# Substitutions in a minibinder against a Vibrio DUF2913 family protein

The starting design is a 90-residue minibinder that lays its third and fourth helices across a largely helical face of its target, a DUF2913 family protein from Vibrio. Every structure and binding outcome described here is computed rather than measured.

Target sequence: MGKNFKHYQALDGLVTSALLALYCTMSQKGGFWTTQRRNEQLVKFIKPTLKKVQFATCKNEIRAMIGIGRRATGNLEQKLWEVNAMNLAYRARFTPADELYIMLNALYEQHQFSSMLENAEEAMEIDTLYMKAKSVENGFDADNNQIKPLTVAVKTQRLDTLIQAVQANGVYRVDIDSVDEQQVNHLLLHRISSPPANEGITRSQAPSLDTVNSHDETFA

Starting design: SRKKKILELVEEALKKVEHPEDKEELEEIEEEAKTNDDLQDIKEVVLEAAERTNEKMINSKNKKRIKEYQELLAFLADIGFEVKDLLKKQ

Predicted starting complex, target first:
């Protein structure tokens, strides 16, 4: 999940930005936009991303896209929409448990809040979210749907920042259940919406571009 | 709220877009933004609207409709970039 998720994030960001940049340019310049003209604009946007660290996991896909955009008969815009559809399929298999771990990773990366399971033998570190193993185990059903609020304990001087960051994900609403004598905040994370029925991890990872396009792709 | 700017951009687009089909695209986005806190879902609705609009523009022979589709695409791009920026901040 970790490196496939980073690949998905980079690819999703690339495809989204490229398509939006194309349409913005078309609106600004007006006129008739042939497939070849769209290809040229898209290659101009995409080629520099080969050098950017945030797209390092996608270099093979980026090279394939540039190749499509440089062919006289290629349609890079269509390819970007195909990649977007594959990314939607990958995202649709996320369970609520997957979304929890994605959110926890974002809290670490962007706000320096760590997370771990509670251990009664260790003192609590500041800015670390502690979850009981039983609460995590019992909070999700066999299909990884969240069936009750998750409990989190945290010592922090940045509680408002934490609550805002969690709620900014759009998956959880946070209630403060209590604050104890040691100034530990006990939070409840309520899932805002349930996933559609029959969601679950039925495949380990999103299909690669090669897998999805084995019959019609030029990536080989 | 964090969705306030998205809704402002949609409202501004609705004031300027004249064709009923194009208004329907924007109204779908407005409803999604009002009722769904998942920014990825909102982004996908915007991208899907852009795809439909682009397909209509490519297939159109009406110069006035092509110009209207280009205008709608510009609004959709602005809205989409705002959603993308909010996703980066998550």
């Amino acid at each position: 999940m970790g490196k496939n998720f980073k690949h998905y994030q980079a690819l999703d960001g690339l495809v989204t930005s490229a398509l939006l940049a194309l349409y913005c340019t078309m609106s600004q310049k007006g006129g008739f936009w042939t497939t070849q003209r769209r290809n040229e604009q898209l290659v101009k946007f995409i080629k520099p991303t080969l050098k950017k660290v945030q797209f390092a996991t996608c270099k093979n896909e980026i090279r394939a896209m540039i190749g499509i955009g440089r062919r006289a008969t290629g349609n890079l815009e269509q390819k970007l929409w195909e990649v977007n559809a594959m990314n939607l399929a990958y995202r649709a298999r996320f369970t609520p448990a997957d979304e929890l771990y994605i959110m926890l990773n974002a809290l670490y990366e962007q706000h320096q809040f760590s997370s771990m399971l509670e251990n009664a033998e260790e003192a609590m570190e500041i800015d670390t979210l502690y979850m009981k193993a039983k609460s995590v185990e019992n909070g999700f059903d066999a299909d990884n749907n969240q069936i009750k609020p998750l409990t989190v304990a945290v010592k922090t001087q940045r509680l408002d920042t934490l609550i805002q960051a969690v709620q900014a994900n759009g998956v959880y609403r946070v209630d403060i259940d209590s604050v104890d004598e040691q100034q530990v905040n006990h939070l409840l994370l309520h899932r805002i919406s349930s996933p559609p029925a029959n969601e679950g991890i039925t495949r380990s990872q999103a299909p690669s571009l090669d897998t999805v396009n084995s019959h019609d792709e030029t990536f080989a | 709220s964090r969705k306030k700017k998205i809704l402002e951009l949609v409202e501004e687009a609705l004031k300027k877009v004249e064709h009923p089909e194009d208004k329907e695209e924007l109204e779908e986005i407005e409803e999604e933004a009002k009722t769904n806190d998942d920014l990825q879902d909102i982004k996908e609705v915007v991208l899907e609207a852009a795809e439909r609009t682009n397909e209509k523009m490519i297939n159109s022979k009406n110069k006035k409709r092509i110009k209207e589709y280009q205008e709608l695409l510009a609004f959709l791009a602005d809205i989409g970039f705002e959603v993308k920026d909010l996703l980066k901040k998550q």

At one end of the interface, the binder's Asp38 and Asp41 form salt bridges with target Arg91, and its Lys43 pairs with target Asp12. In the middle, binder Leu47, Ala50, Glu51, Leu73, Ala77 and Phe81 cover a hydrophobic surface that includes target Leu20, Tyr23, Cys24 and Trp81. At the other end, binder Asn54, Ile58 and Gln70 sit near target Arg38 and the loop from Gly30 to Trp33.

Each step is compared with the reference, the best design up to that point, which is initially the starting design.

## Step 1: Q90E

Q90E leaves the predicted likelihood of binding about the same. The binder's terminal Gln90 rests against target Ala168 and Asn169, whereas Glu90 hydrogen-bonds through its backbone to target Gln110. Hydrogen bonds elsewhere are both gained and lost, perhaps offsetting one another, and the substitution is not kept.

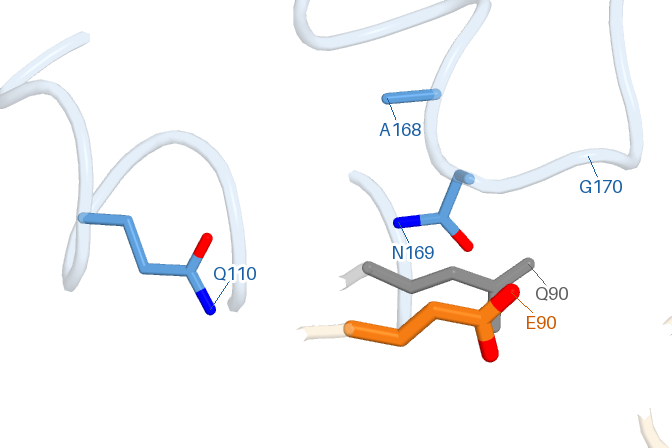
Q90E near target Gln110, Ala168 and Asn169, with the old side chain in gray, the new one in orange and target residues in blue. Here and below, any dashes link polar atoms that lie close in one sampled model; only those that persist from model to model count as bonds in the text.

## Step 2: D41A and L76R

With D41A and L76R, the design is less likely to bind, by the model, and both are dropped. Alanine cannot keep the salt bridge from binder Asp41 to target Arg91, and arginine brings a charge to where binder Leu76 grazes the nonpolar target Leu20. Either could be responsible, and the variant cannot be placed reliably on the target.

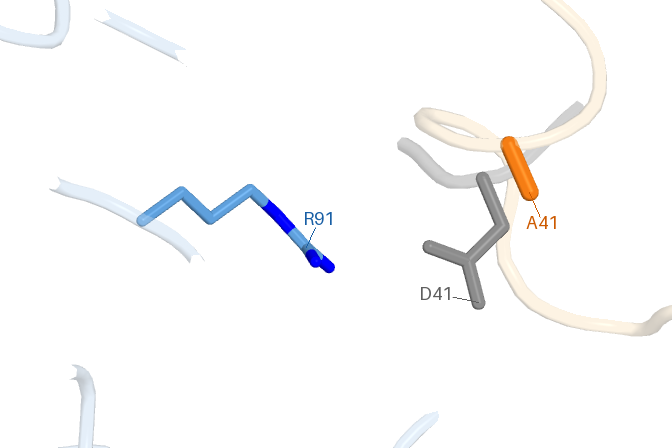
D41A beside target Arg91.

## Step 3: Q90Y

The model finds Q90Y about as likely to bind as the reference, which stays in place. Tyrosine gives up the glutamine's contact with target Ala168 and Asn169 and finds no lasting partner, suggesting that this terminal contact contributes little.

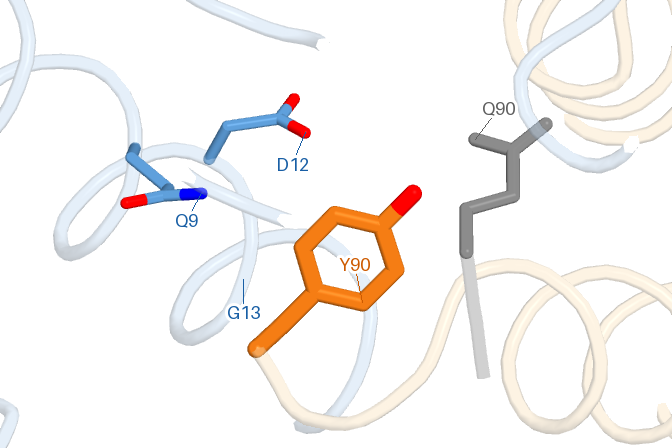
Q90Y with target Gln9, Asp12 and Gly13, the old binder superimposed on the new pose.

## Step 4: R2I and Q40M

R2I and Q40M together make no appreciable difference to predicted binding. Binder position 2 loses its hydrogen bond to the backbone of target Ala168, while Met40 lies against target Arg91, which Gln40 only brushes. Binder Glu44 also ceases to sit near the like charge of target Asp12. These changes may be minor or may cancel, and neither substitution is retained.

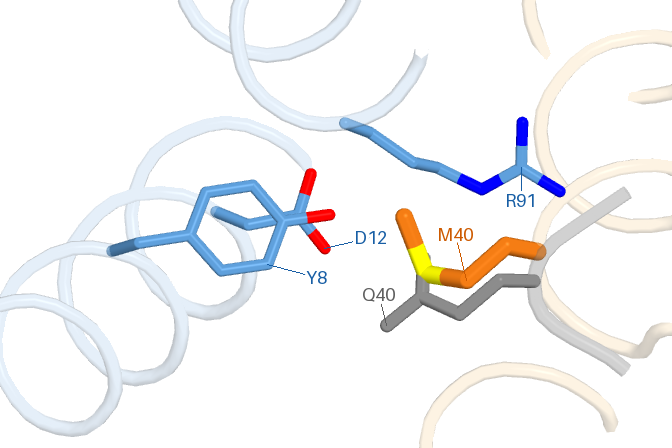
Q40M among target Tyr8, Asp12 and Arg91.

## Step 5: I58N

I58N makes the design far more likely to bind, by the model. On the binder's third helix, Ile58 leans on the charged target Arg38, whereas Asn58 lies against target Phe32 and hydrogen-bonds to the backbone of Trp33. A small neutral amide plausibly suits a loop with free backbone groups. Nearby, binder Gln70 gains a hydrogen bond to the backbone of target Ser27, and binder Asn54 reaches target Met26. This variant becomes the reference.

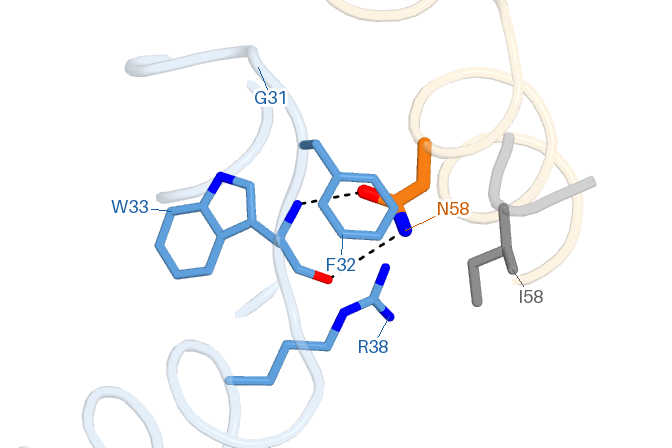
I58N with target Phe32, Trp33 and Arg38.

## Step 6: L47K and K84V

Predicted binding becomes far less likely with L47K and K84V, and the pair is discarded. In the reference, binder Leu47 touches target Leu20 and Trp81, and binder Lys84 lies along target Thr16 and Ser17. Placing a lysine's charge in a hydrophobic patch is probably costly, but the variant has no dependable pose and the valine may share the blame.

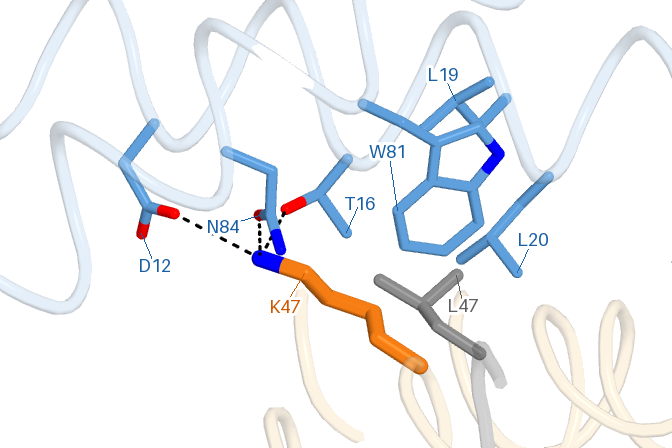
L47K among target Leu19, Leu20 and Trp81.

## Step 7: Q70H

By the model, Q70H is far less likely to bind, so glutamine stays. Gln70, on the binder's fourth helix, hydrogen-bonds to the backbone of target Ser27. Histidine remains against Ser27 and Gly30 but bonds through its own backbone instead. Binder Asn54 and Met57 lose target Met26, and binder Asn58 loses target Phe32, suggesting that this whole end sits less snugly.

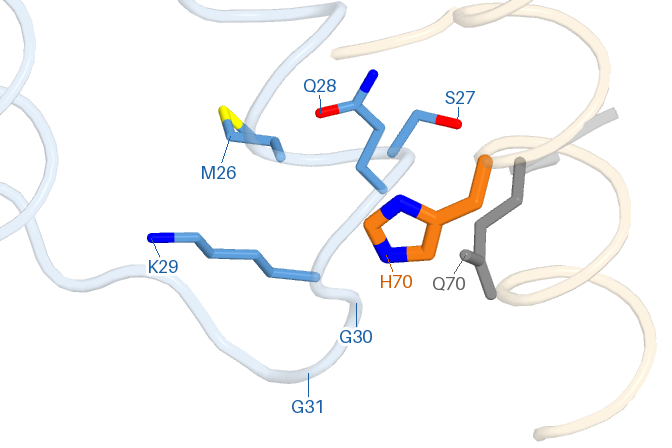
Q70H beside target Met26, Ser27 and Gly30.

## Step 8: D38Y and Q70S

Combining D38Y with Q70S sharply lowers the modelled likelihood of binding, and neither is kept. In the binder's loop, Tyr38 trades the salt bridge with target Arg91 for contact with Val171. Binder Ser70 bonds to target Ser27 only through its own backbone, and the same contacts with target Met26 and Phe32 vanish as with histidine. That resemblance points toward position 70 without isolating it.

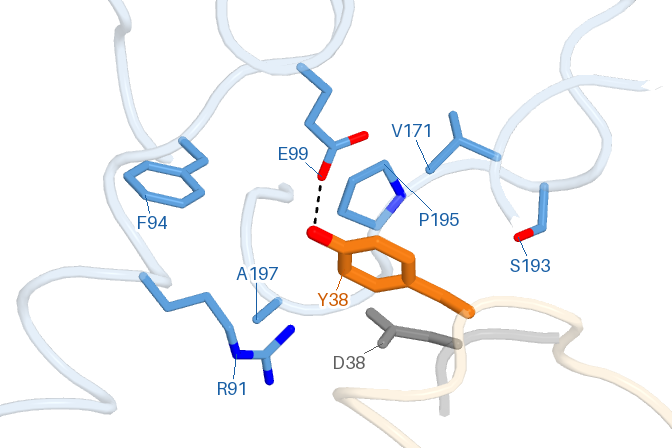
D38Y with target Arg91 and Val171.

## Step 9: Q70F

Q70F yields a design that the model considers less likely to bind, and the reference stands. The ring contacts target Met26, Ser27 and Gly30 but cannot donate a hydrogen bond, and neighbouring binder residues again lose their hold on target Met26 and Phe32. Since small and large replacements share this pattern, glutamine's particular reach and amide seem to matter more than bulk.

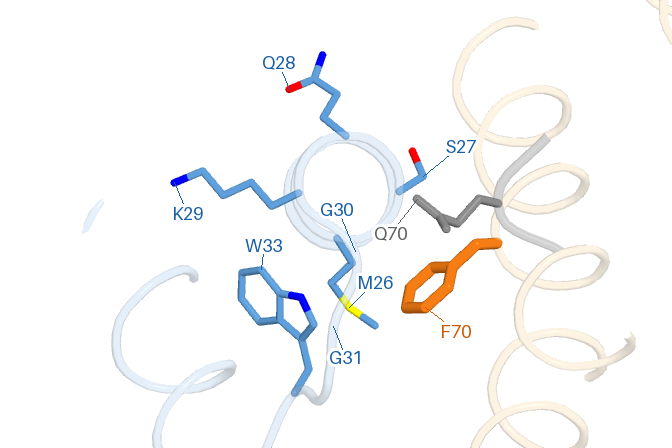
Q70F near target Met26, Ser27 and Gly30.

## Step 10: G80V and Q90A

The variant carrying G80V and Q90A is predicted to be far less likely to bind and is set aside. No trustworthy pose emerges. Binder Gln90 contacts target Ala168 and Asn169, but its earlier replacements are tolerated, so suspicion falls on binder Gly80. This residue skims target Leu20, where a branched valine might crowd the interface, although it is not tested alone.

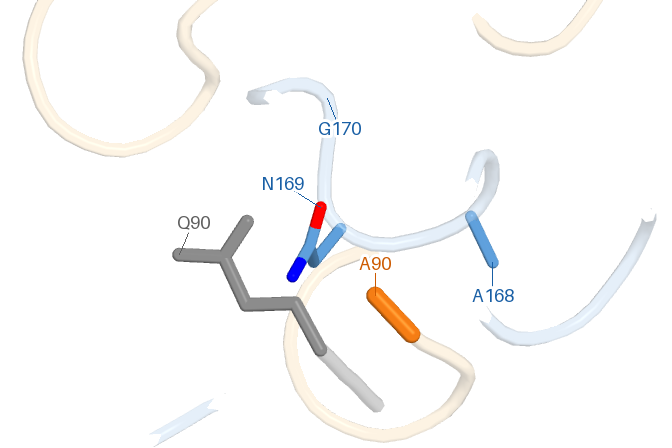
Q90A with target Ala168, Asn169 and Gly170.

## Step 11: D37I and E44Q

Together, D37I and E44Q make binding more likely, by the model. Binder Asp37 scarcely reaches target Ile192, whereas Ile37 settles against target Gly170. Binder Gln44 keeps the glutamate's hydrogen bond to target Asn84 and its contact with Leu88, and binder Leu47 gains target Leu19. Removing charges that form no salt bridge may make this surface easier to bury, but the credit cannot be divided. Both substitutions enter the reference.

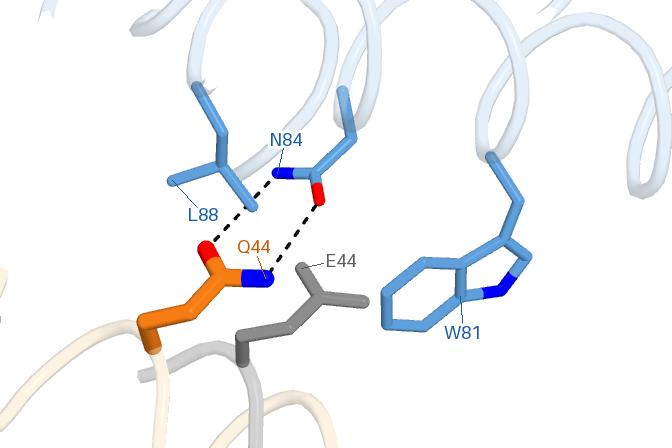
E44Q beside target Trp81, Asn84 and Leu88.

## Step 12: N58D

N58D is far less likely to bind in the prediction, and asparagine is retained. Aspartate forms a salt bridge with target Arg38 at the expense of the contacts with Phe32 and the Trp33 backbone. Isoleucine at this position also meets Arg38, so the advantage of asparagine appears to lie in engaging the loop. A new salt bridge need not repay what it displaces.

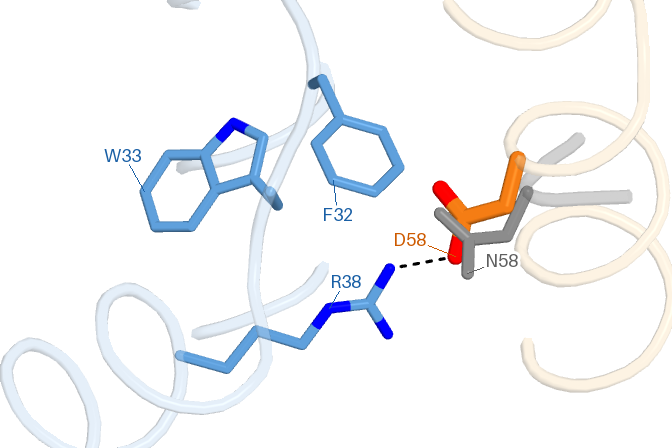
N58D with target Phe32, Trp33 and Arg38.

## Step 13: D41W and L47Y

The model rates the design with D41W and L47Y far less likely to bind, and both are rejected. Tryptophan cannot reproduce the salt bridge to target Arg91, and tyrosine may be too large or polar for the leucine's place against target Leu19, Leu20 and Trp81. Without a reliable pose, both explanations remain tentative.

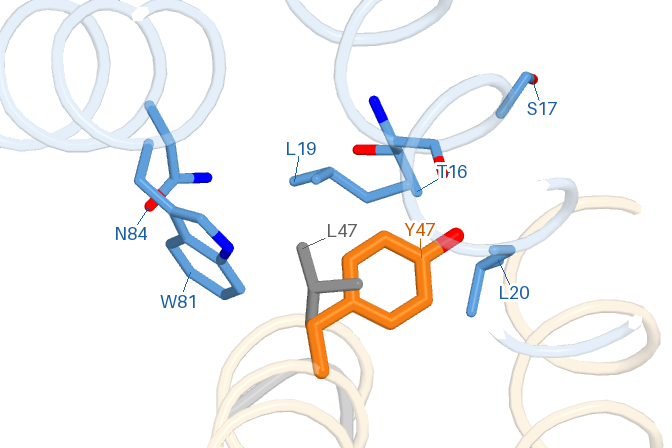
L47Y among target Leu19, Leu20 and Trp81, the variant superimposed on the earlier design's pose.

## Step 14: D38P and E51M

D38P with E51M causes a large fall in the computed likelihood of binding, leaving the reference unchanged. Binder Pro38 loses the salt bridge to target Arg91, while Met51 touches target Trp81 as the glutamate does. Other contacts also lapse, including the bond from binder Gln70 to target Ser27. Proline may distort the binder's loop, though an effect of methionine cannot be excluded.

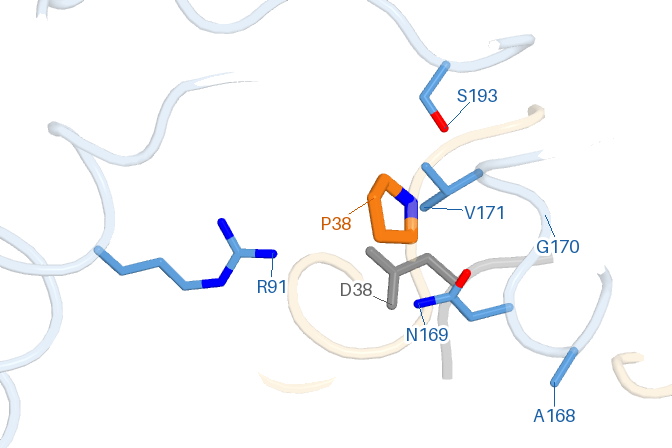
D38P near target Arg91, Asn169 and Val171.

## Step 15: N54A

With N54A, the design is more likely to bind, by the model. Alanine forfeits the asparagine's hydrogen bonds to target Arg38 and Glu77 but stays against Tyr23 and Met26. Binder Asn58 gains packing against target Trp33, while binder Ile37 leaves target Gly170. A small, helix-favoring side chain may fit this nonpolar spot well enough to outweigh the lost bonds. The substitution is carried forward.

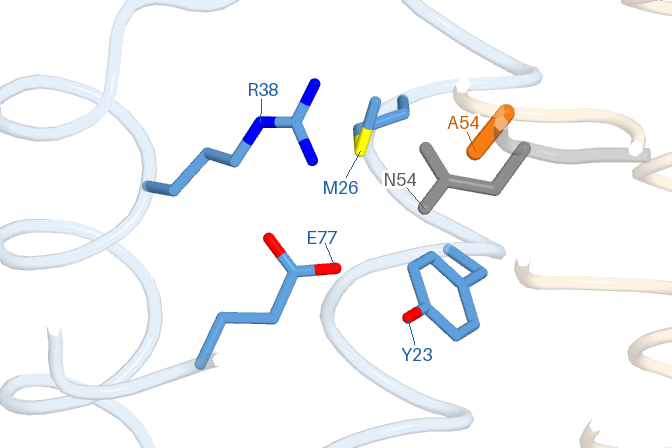
N54A with target Tyr23, Met26, Arg38 and Glu77.

## Step 16: R2K and D38N

R2K and D38N leave the modelled chance of binding essentially level and are not adopted. The binder shifts, and its Lys2 meets target Gln164, whereas Arg2 has no consistent partner. Binder Asn38 loses the salt bridge with target Arg91. That bridge therefore seems dispensable here, and its loss alone is unlikely to explain the results involving tyrosine and proline.

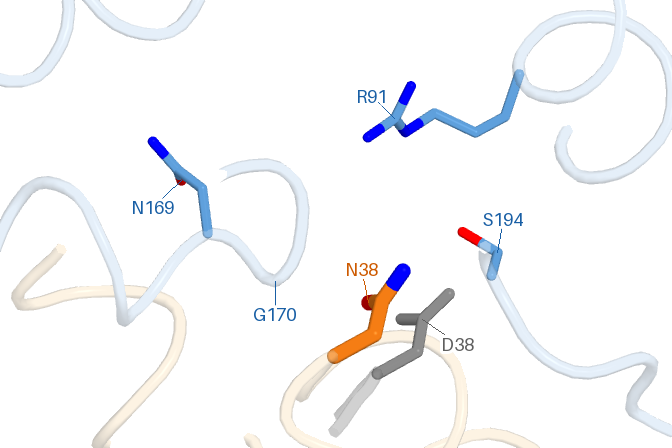
D38N beside target Arg91, Asn169 and Gly170.

## Step 17: R2M and I37N

After R2M and I37N, binding is predicted to be about as likely as before, so the reference holds. Binder Met2 only grazes target Ala168, and Asn37 loses the isoleucine's contact with target Ile192 and Ser193. Hydrophobic packing at binder position 37 thus appears optional.

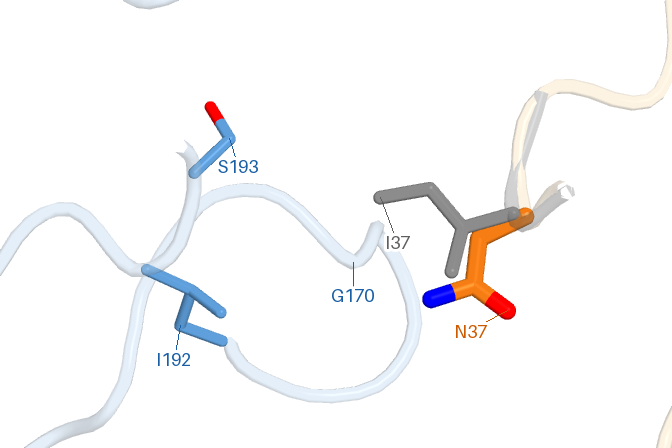
I37N with target Gly170, Ile192 and Ser193.

## Step 18: E55Y

E55Y is neither clearly more nor less likely to bind, by the model, and is not kept. Binder Glu55 forms a salt bridge with target Arg38, whereas tyrosine makes no persistent contact. The pose moves and binder Ile37 regains target Gly170, so the bridge may be either minor or compensated.

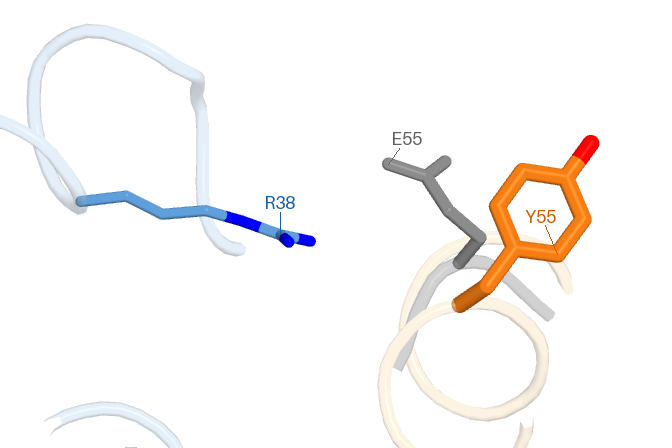
E55Y beside target Arg38.

## The design with D37I, E44Q, N54A and I58N

The best design overall is the reference set in step 15, which the model finds far more likely to bind than the start and whose interface is predicted with confidence.

Final design: SRKKKILELVEEALKKVEHPEDKEELEEIEEEAKTNIDLQDIKQVVLEAAERTAEKMNNSKNKKRIKEYQELLAFLADIGFEVKDLLKKQ

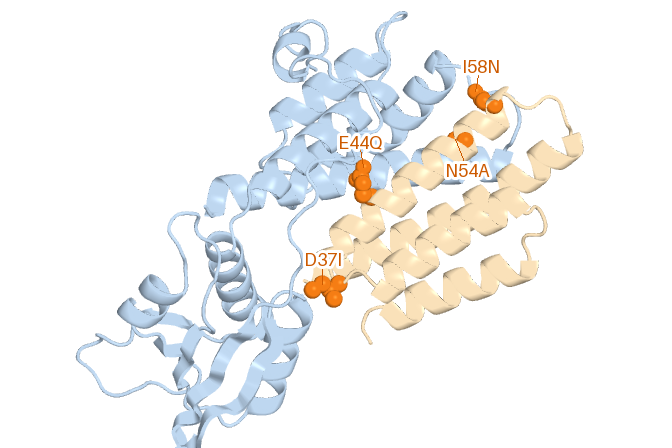
The whole final complex, with the target in pale blue, the binder in pale orange and the side chains that differ from the start as orange spheres.

The predictions favor a compact, nonpolar centre, with binder Leu47, Ala50, Ala54, Met57, Leu73, Ala77 and Phe81 covering target Leu20, Tyr23, Cys24, Met26 and Trp81. Beside it, they favor neutral amides that reach the target's backbone: binder Asn58 for Trp33 and binder Gln70 for Ser27. The preferences at positions 54, 58 and 70 are the best supported, because single substitutions isolate them. At the other end, the favored design pairs binder Asp41 with target Arg91, binder Lys43 with target Asp12, and binder Gln44 with target Asn84.

Binder positions 2, 37, 55 and 90 appear tolerant. The predictions disfavor isoleucine or aspartate at 58, and histidine or phenylalanine at 70. Less certainly, since the evidence comes from paired substitutions, they also argue against serine at 70, lysine or tyrosine at 47, valine at 80, tyrosine or proline at 38, and the loss of the acidic side chain at 41.